The target is small ribosomal subunit protein bS16 from Actinomycetota.

Target sequence: MSVKLRLTRVGKTKQPHYRIVAADTRSARDGRFLEIVGNYHPQSEPSALTVDNEKAMKWLKQGALPSDRVKKLLEISGVWAEFTASKKSK

Starting nanobody binder, numbered sequentially along the chain: QVQLVESGGGLVQAGGSLRLSCAASGFTGIIYYIAWYRQAPGKEREWVAAIYSSNGSLKYADSVKGRFTISRDNAKNTVYLQMNSLKPEDTAVYYCYVGTMRPYWGQGTQVTVSA

Folding the sequences together gives this model.
């Protein structure tokens, strides 16, 4: 099973909110995901991001590939740096 | 204006201790993550320790676990790295990093550990 980390839109048209989700690469982009690992509200003031570090790390260690947008969010939250460091220590 | 000011570096003998400080000011957004990195001459920048703001979790690179402690004084907007049992391989420039929507790096502070 191949997993990706991507954004799924859930907010109103003028106030988009996103979930960061782990999803099977073969699944349609709508509706089906394995787990919610965070939330992103780009239009709140200030912009708001929540990442469940343990869940995100779990999927990354299993080989999940983040989209470019999710990778930037994981860099901001610190999870990407921790993940990268864990690979080097092995 | 955002500023990150590192201090506390210096020359110390192996087995010694240093405490690094990173004083942060001018941040208006949410801080998600605060970390220390280091870079030795000729090497890539290496992640050392971090605080996740969401849950207060502290994380360390395996090379420093049990010797280094990261901590935070919210009243002073300052993050510390207590470095004990220093080894020559800890010699590097240490950088403070603050994870916001526009991440910031400090200027770095030199730590040199002599045998």

All structures and binding outcomes here are computed predictions, and none has been measured.

Is a variant with glutamate in place of the binder's Ser54, threonine in place of Leu58 and serine in place of Thr100 predicted to bind better or worse than the starting design? Ser54 grazes the target's Val51 and Asn53, Thr100 grazes its Ile76, and Leu58 has no lasting contact.

Far worse, by prediction, so the starting design remains the running best. The variant cannot be placed reliably on the target, and the faint original contacts do not explain why.

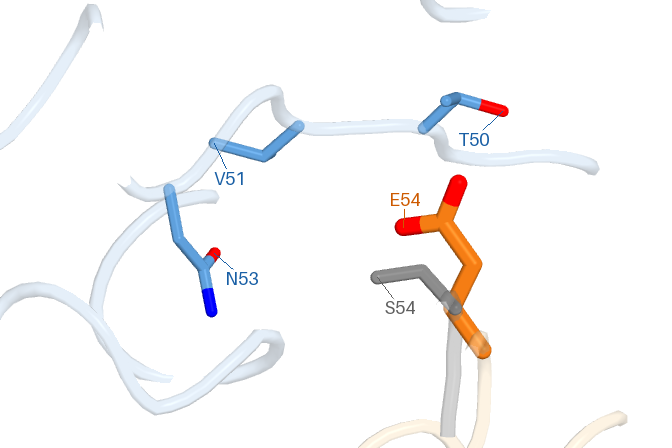
Glutamate in place of binder Ser54 near target Thr50, Val51 and Asn53, with the old side chain gray, the new one orange and target residues blue. These views use one predicted model apiece and draw its polar contacts as dashes; the text follows the consensus of the predictions, so the two can differ.

Is the interaction likely to suffer with glutamate in place of the binder's Ser54, glutamine in place of Lys59 and phenylalanine in place of Gly99? Lys59, in CDR2, forms a salt bridge with the target's Glu82, while Ser54 and Gly99 only brush the target.

Yes, predicted binding falls sharply, and no dependable pose emerges. Trading a positive charge for a neutral amide beside an acidic residue could contribute, but either other mutation might be responsible.

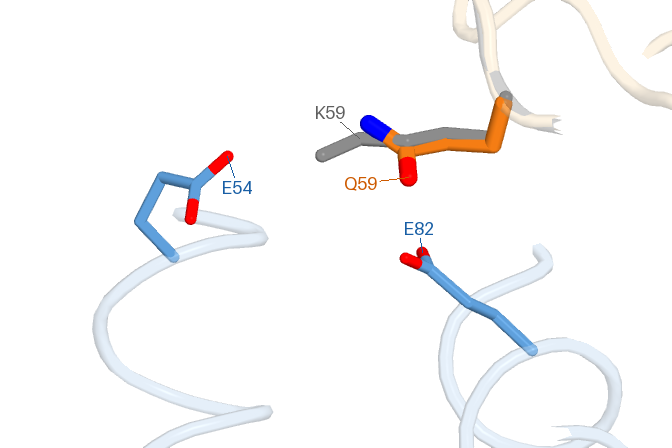
Glutamine in place of binder Lys59, with target Glu54 and Glu82.

What consequence does threonine in place of the binder's Leu58 have on its own? This CDR2 leucine makes no sustained contact with the target.

Essentially none is predicted, and the mutation is not kept. Threonine also stays clear of the target, although the binder's Tyr52 loses touch with target Val79. The first variant's failure therefore probably involves binder position 54 or 100.

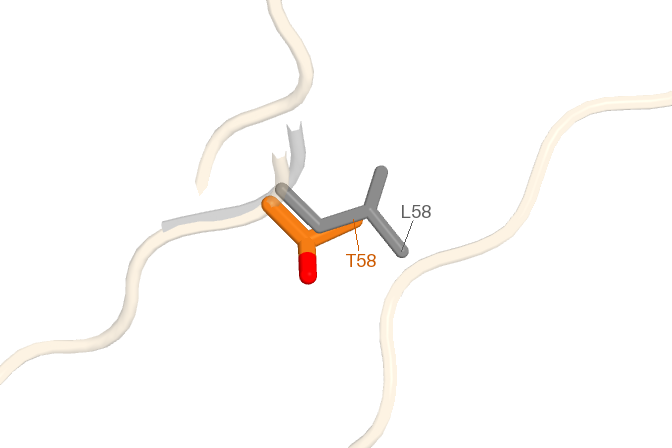
Threonine in place of binder Leu58, with no target residue close enough to draw.

Would a variant with isoleucine in place of the binder's Tyr33 and arginine in place of Tyr52 be expected to bind better or worse than the running best? Tyr33 rests against the target's Ser77 and Gly78. Tyr52 lies against target Asn53, Ser77, Gly78, Val79 and Glu82, hydrogen bonding to Glu82 and the Gly78 backbone.

Much worse, in the model, with no trustworthy pose. Arginine might pair with the target's Glu82, but it probably cannot reproduce the fit of a flat ring tipped with a hydroxyl. The share due to isoleucine is unknown.

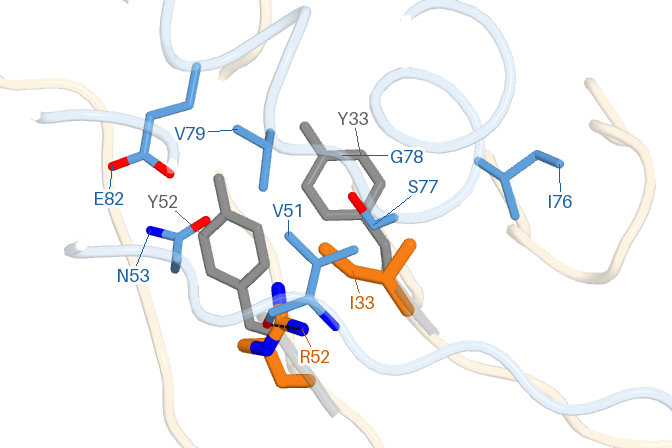
Arginine in place of binder Tyr52 and isoleucine in place of Tyr33, with target Asn53, Ser77, Gly78, Val79 and Glu82.

Is phenylalanine in place of the binder's Gly99, by itself, likely to hurt the interaction? This CDR3 glycine makes only glancing contact with the target's Ile76.

Yes, it is expected to hurt badly, and the complex becomes uncertain. A rigid ring may fit poorly against this helical part of the target, or may reshape CDR3. This mutation could by itself account for the second variant's failure.

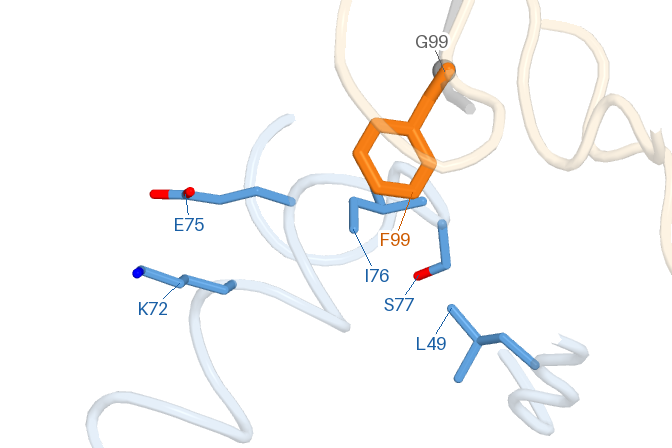
Phenylalanine in place of binder Gly99, with target Leu49, Lys72, Glu75, Ile76 and Ser77.

What happens to predicted binding with serine in place of the binder's Tyr33 and histidine in place of Met101? Tyr33 covers the target's Ser77 and Gly78, while Met101, in CDR3, nestles against its Tyr40, Ser47 and Leu49.

Predicted binding becomes far weaker, and the binder finds no convincing position. A polar ring may suit that largely nonpolar patch less well than flexible methionine, though serine could also be the cause.

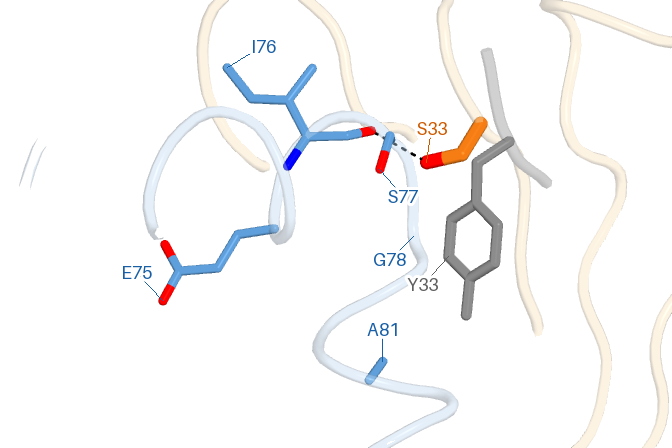
Serine in place of binder Tyr33, with target Ile76, Ser77, Gly78 and Ala81.

Would serine in place of the binder's Gly29, aspartate in place of Tyr33 and isoleucine in place of Gly99 do better or worse than the running best? Gly29 has no regular target contact, Tyr33 meets the target's Ser77 and Gly78, and Gly99 skims its Ile76.

Far worse, as computed, with no reliable pose. Aspartate brings negative charge toward an already acidic surface, and replacing glycines restricts the loops. Either could matter.

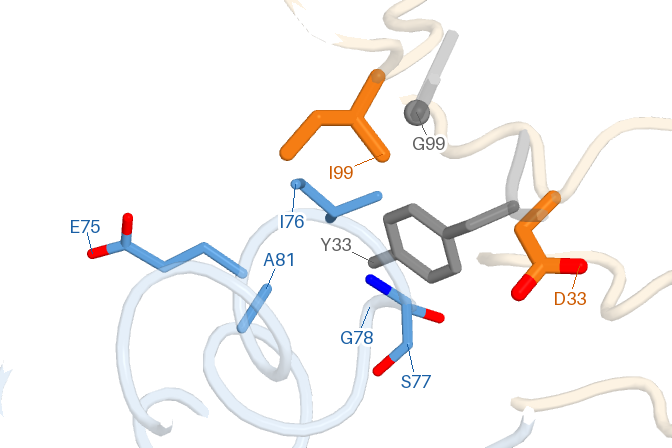
Aspartate in place of binder Tyr33 and isoleucine in place of Gly99, with target Glu75, Ile76, Ser77 and Gly78.

Is glycine in place of the binder's Tyr52 likely to harm the interaction? The tyrosine spans the target's Asn53, Ser77 to Val79 and Glu82, with hydrogen bonds to Glu82 and the Gly78 backbone.

Yes, binding is predicted to weaken, and the pose is no longer credible. Glycine offers neither ring nor hydroxyl, so this single mutation suggests that the tyrosine side chain helps anchor the binder.

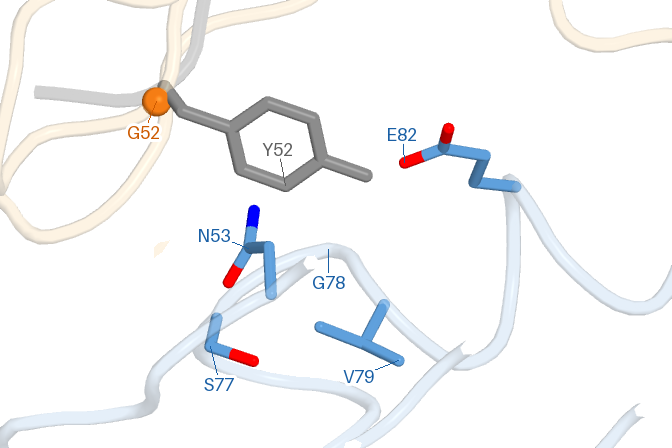
Glycine in place of binder Tyr52, with target Asn53, Ser77, Gly78, Val79 and Glu82.

What consequence does asparagine in place of both Tyr32 and Tyr33 in the binder's CDR1 have? Tyr32 hydrogen bonds to the backbone of the target's Ser47 and Leu49 and leans on its Leu49 and Ile76. Tyr33 lies over target Ser77 and Gly78.

Predicted binding becomes stronger, and this variant becomes the running best. Asn32 keeps the backbone bond and packing with target Leu49, and both asparagines touch target Ser77. The binder's Tyr37 now reaches target Ala81, its Ser54 bonds to target Asn53, and its Tyr97 bonds to the backbone of target Ile76, while its Ile30 leaves target Pro46. Smaller side chains may let the binder settle differently, but neither mutation can be credited alone.

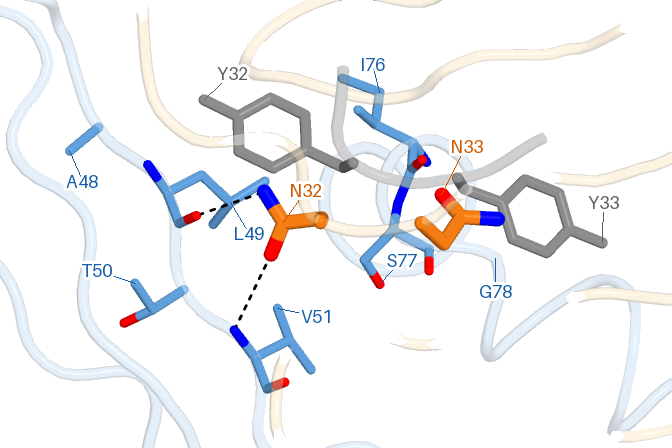
Asparagine in place of binder Tyr32 and Tyr33, with target Leu49, Ile76, Ser77 and Gly78.

Is the variant with valine in place of the binder's Thr28 predicted to bind better or worse than the running best? This CDR1 threonine just brushes the target's Pro46.

Worse, according to the prediction, so threonine stays. Valine makes no lasting contact, and the bond from binder Ser54 to target Asn53 disappears. The two side chains are similar in shape, so the missing hydroxyl may affect the loop indirectly.

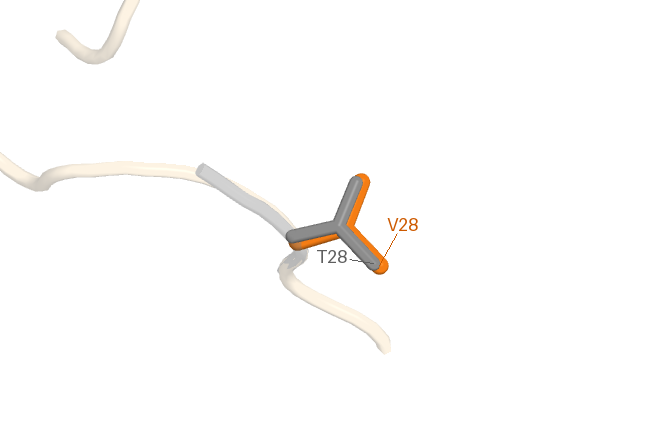
Valine in place of binder Thr28, with no target residue near enough to show.

Is the interaction likely to suffer with tyrosine in place of the binder's Asn32, histidine in place of Tyr97 and arginine in place of Gly99? Asn32 touches the target's Leu49 and Ser77 and bonds to the Leu49 backbone. Tyr97 bonds to the backbone of target Ile76, a residue that Gly99 grazes.

No, it is predicted to improve, and all three mutations enter the running best. Tyr32 again bonds to the backbone of target Ser47 and Leu49 and packs against Leu49 and Ile76. Arg99 also lies against target Ile76, while His97 has no steady partner.

The binder's Ile30 returns to target Pro46, its Asn33 reaches target Gly78, and its Glu44 forms a salt bridge with target Lys88. The recent contacts of binder Tyr37 and Ser54 go, as does that of binder Met101 with target Tyr40. Better coverage of the target's Ile76 is a plausible reason for the gain, with flexible arginine perhaps fitting where phenylalanine does not.

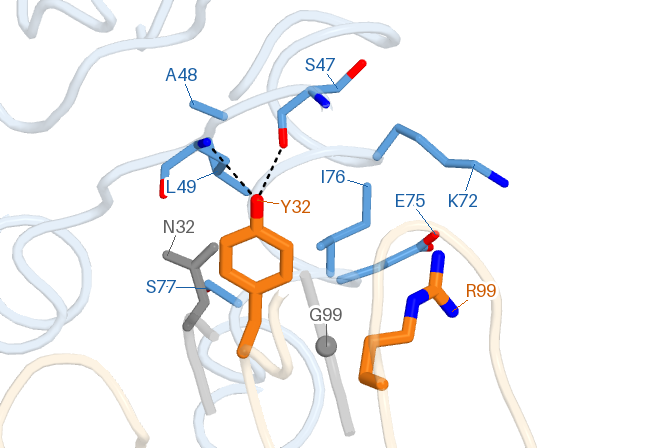
Tyrosine in place of binder Asn32 and arginine in place of Gly99, with target Ser47, Leu49, Glu75 and Ile76.

What follows from tyrosine in place of the binder's Lys59 and leucine in place of Arg99? Lys59 now forms its salt bridge with the target's Glu54 while touching its Glu82, and Arg99 rests on target Ile76.

Computed binding becomes much weaker, with no dependable pose. Both mutations remove positive charge near target glutamates, a possible explanation that cannot be pinned on either one.

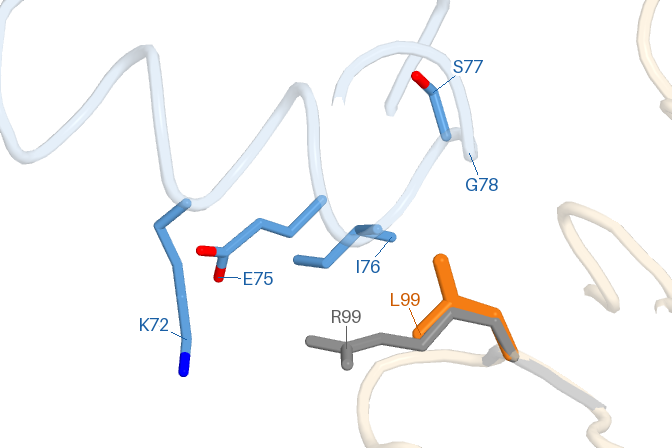
Leucine in place of binder Arg99, with target Lys72, Glu75, Ile76 and Ser77.

Would a variant with asparagine in place of the binder's Tyr32, and nothing else changed, be expected to bind better or worse than the running best? The tyrosine bonds to the backbone of target Ser47 and Leu49 and presses against target Leu49 and Ile76.

Worse, by prediction, so tyrosine stays. Asn32 touches only target Ser77, and binder Met101 loses target Ser47 and Ile76. A new hydrogen bond from binder Asn55 to target Asn53 and a salt bridge from binder Arg99 to target Glu75 apparently do not compensate. This hints that the earlier double asparagine gain comes from position 33, although the surrounding residues now differ.

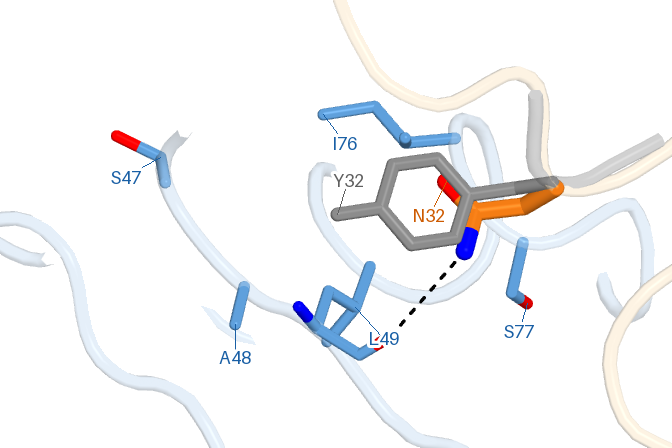
Asparagine in place of binder Tyr32, with target Ser47, Leu49, Ile76 and Ser77.

Are asparagine in place of the binder's Tyr32, alanine in place of Asn33 and glutamate in place of Thr100 likely to hurt? Tyr32 engages the target's Ser47, Leu49 and Ile76, Asn33 meets its Ser77 and Gly78, and Thr100 skims its Ile76.

Yes, severely in the model, and the binder cannot be placed with confidence. The drop exceeds that for Asn32 alone, so losing the amide at 33 or adding an acid at 100 probably does further harm.

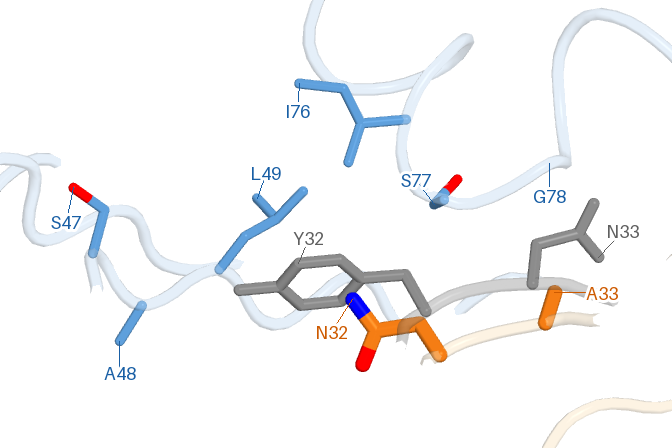
Asparagine in place of binder Tyr32 and alanine in place of Asn33, with target Ser47, Leu49, Ile76, Ser77 and Gly78.

What is the effect of tyrosine in place of the binder's Ile30, glutamine in place of Tyr52 and isoleucine in place of Thr100? Ile30 sits against the target's Pro46, Tyr52 bonds to its Gly78 and Glu82, and Thr100 lightly touches its Ile76.

Binding is expected to be far weaker, and the pose is unresolved. Glutamine can hydrogen bond but lacks the ring's broad surface, a likely cost whatever the other mutations do.

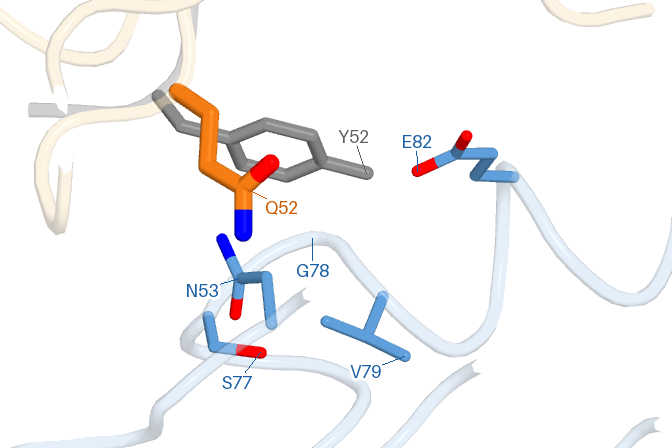
Glutamine in place of binder Tyr52, with target Asn53, Gly78, Val79 and Glu82.

Would phenylalanine in place of the binder's Tyr32, serine in place of Tyr52 and tyrosine in place of Arg99 do better or worse than the running best? Tyr32 bonds to the target's backbone at Ser47 and Leu49, Tyr52 bonds to its Gly78 and Glu82, and Arg99 contacts its Ile76.

Much worse, by prediction, with no credible pose. Losing the ring at 52 and placing one at 99 both echo harmful single mutations, so little can be concluded about phenylalanine at 32.

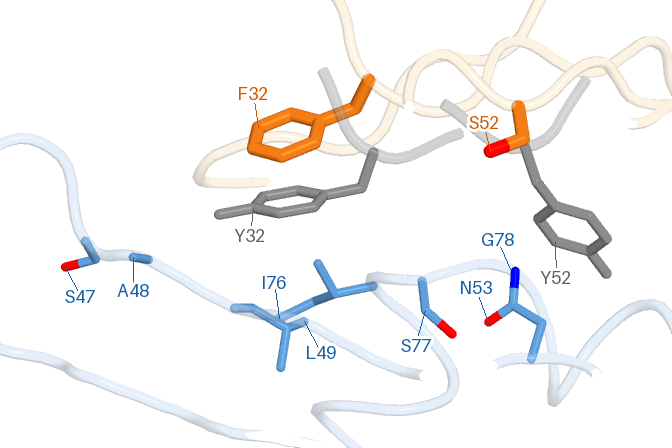
Phenylalanine in place of binder Tyr32 and serine in place of Tyr52, with target Ser47, Leu49, Asn53, Ile76 and Gly78.

Is leucine in place of the binder's Ile34 likely to hurt the interaction? This CDR1 isoleucine has no sustained contact with the target.

No, it is predicted to help, and the variant becomes the running best. Leucine makes no lasting contact either, but binder Asn33 gains a hydrogen bond to the backbone of target Ser77, and binder Asn55 gains one to target Asn53. Altered packing within the nanobody may position its loops more favorably.

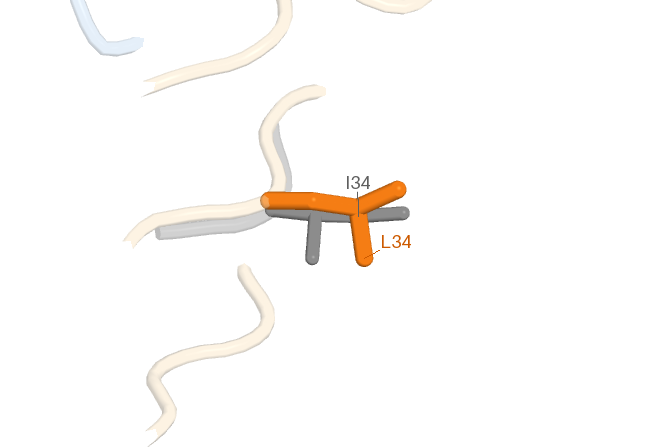
Leucine in place of binder Ile34, with no target residue within drawing range.

What consequence do threonine in place of the binder's Tyr52, isoleucine in place of Lys59 and valine in place of Thr100 have? Tyr52 lies against the target's Asn53, Gly78, Val79 and Glu82, Lys59 pairs with its Glu54, and Thr100 grazes its Ile76.

Modelled binding becomes far weaker, and no reliable complex forms. Short, branched side chains probably replace neither the tyrosine's reach nor the lysine's charge, though the individual costs are unknown.

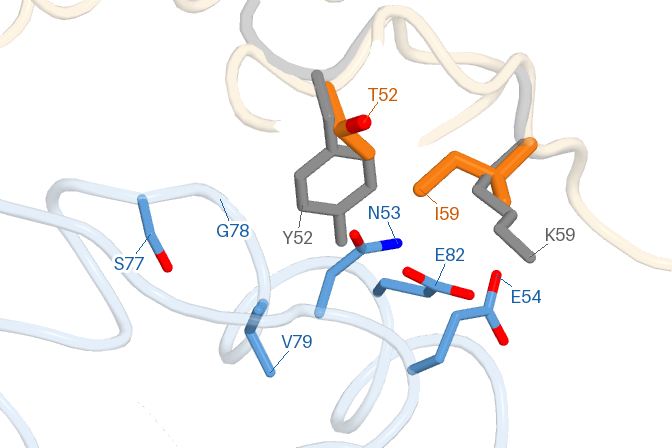
Threonine in place of binder Tyr52 and isoleucine in place of Lys59, with target Asn53, Glu54, Gly78, Val79 and Glu82.

Is the variant with methionine in place of the binder's Thr100 predicted to bind better or worse than the running best? The threonine has only slight contact with the target's Ile76.

Far worse, by prediction, with no trustworthy pose. So faint a contact does not explain the loss. Every variant altering this position fares badly, which suggests that threonine may support the shape of CDR3.

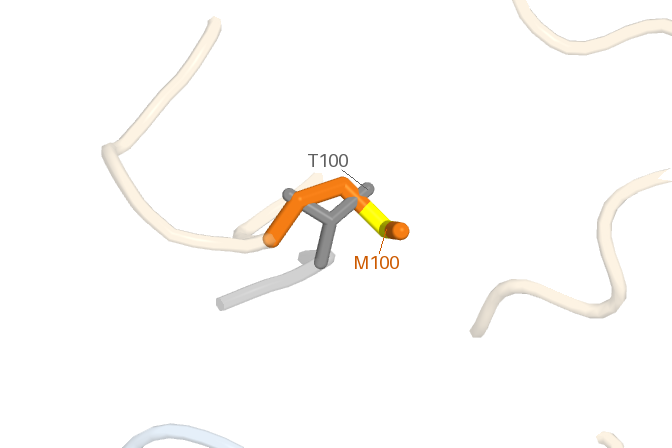
Methionine in place of binder Thr100, with no target residue close enough to draw.

The best design overall has asparagine in place of the starting binder's Tyr33, leucine in place of Ile34, histidine in place of Tyr97 and arginine in place of Gly99. It is predicted to bind far better than the start, with a confidently modelled interface.

Final binder sequence: QVQLVESGGGLVQAGGSLRLSCAASGFTGIIYNLAWYRQAPGKEREWVAAIYSSNGSLKYADSVKGRFTISRDNAKNTVYLQMNSLKPEDTAVYYCHVRTMRPYWGQGTQVTVSA

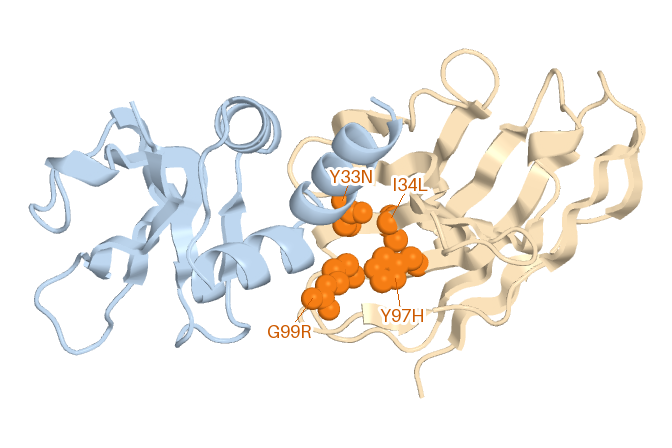
The whole final complex, with the target pale blue, the binder pale orange and side chains that differ from the start as orange spheres.

For this target, the predictions favor tyrosines at binder positions 32 and 52, each combining ring packing with hydrogen bonds. Tyr32 serves the target's Ser47, Leu49 and Ile76, and Tyr52 serves its Asn53, Gly78, Val79 and Glu82. They also favor a compact, neutral amide at 33 against target Ser77 and Gly78, with leucine beside it at 34. Long, positive side chains appear to suit position 59, by target Glu54 and Glu82, and position 99, over target Ile76, though neither is tested alone.

Around these, binder Ile30 meets target Pro46, binder Met101 meets target Ser47 and Ile76, and binder Asn55 bonds to target Asn53. The framework holds the target's last helix, with Trp47 against target Ala81, Glu82 and Ala85, Glu44 paired with target Lys88, and Asp62 bonded to target Ser89.

The predictions argue against replacing binder Tyr52, shrinking Tyr32 on its own or putting an aromatic ring at 99. They also favor leaving the binder's Thr28 and Thr100 alone, even though both make little contact with the target.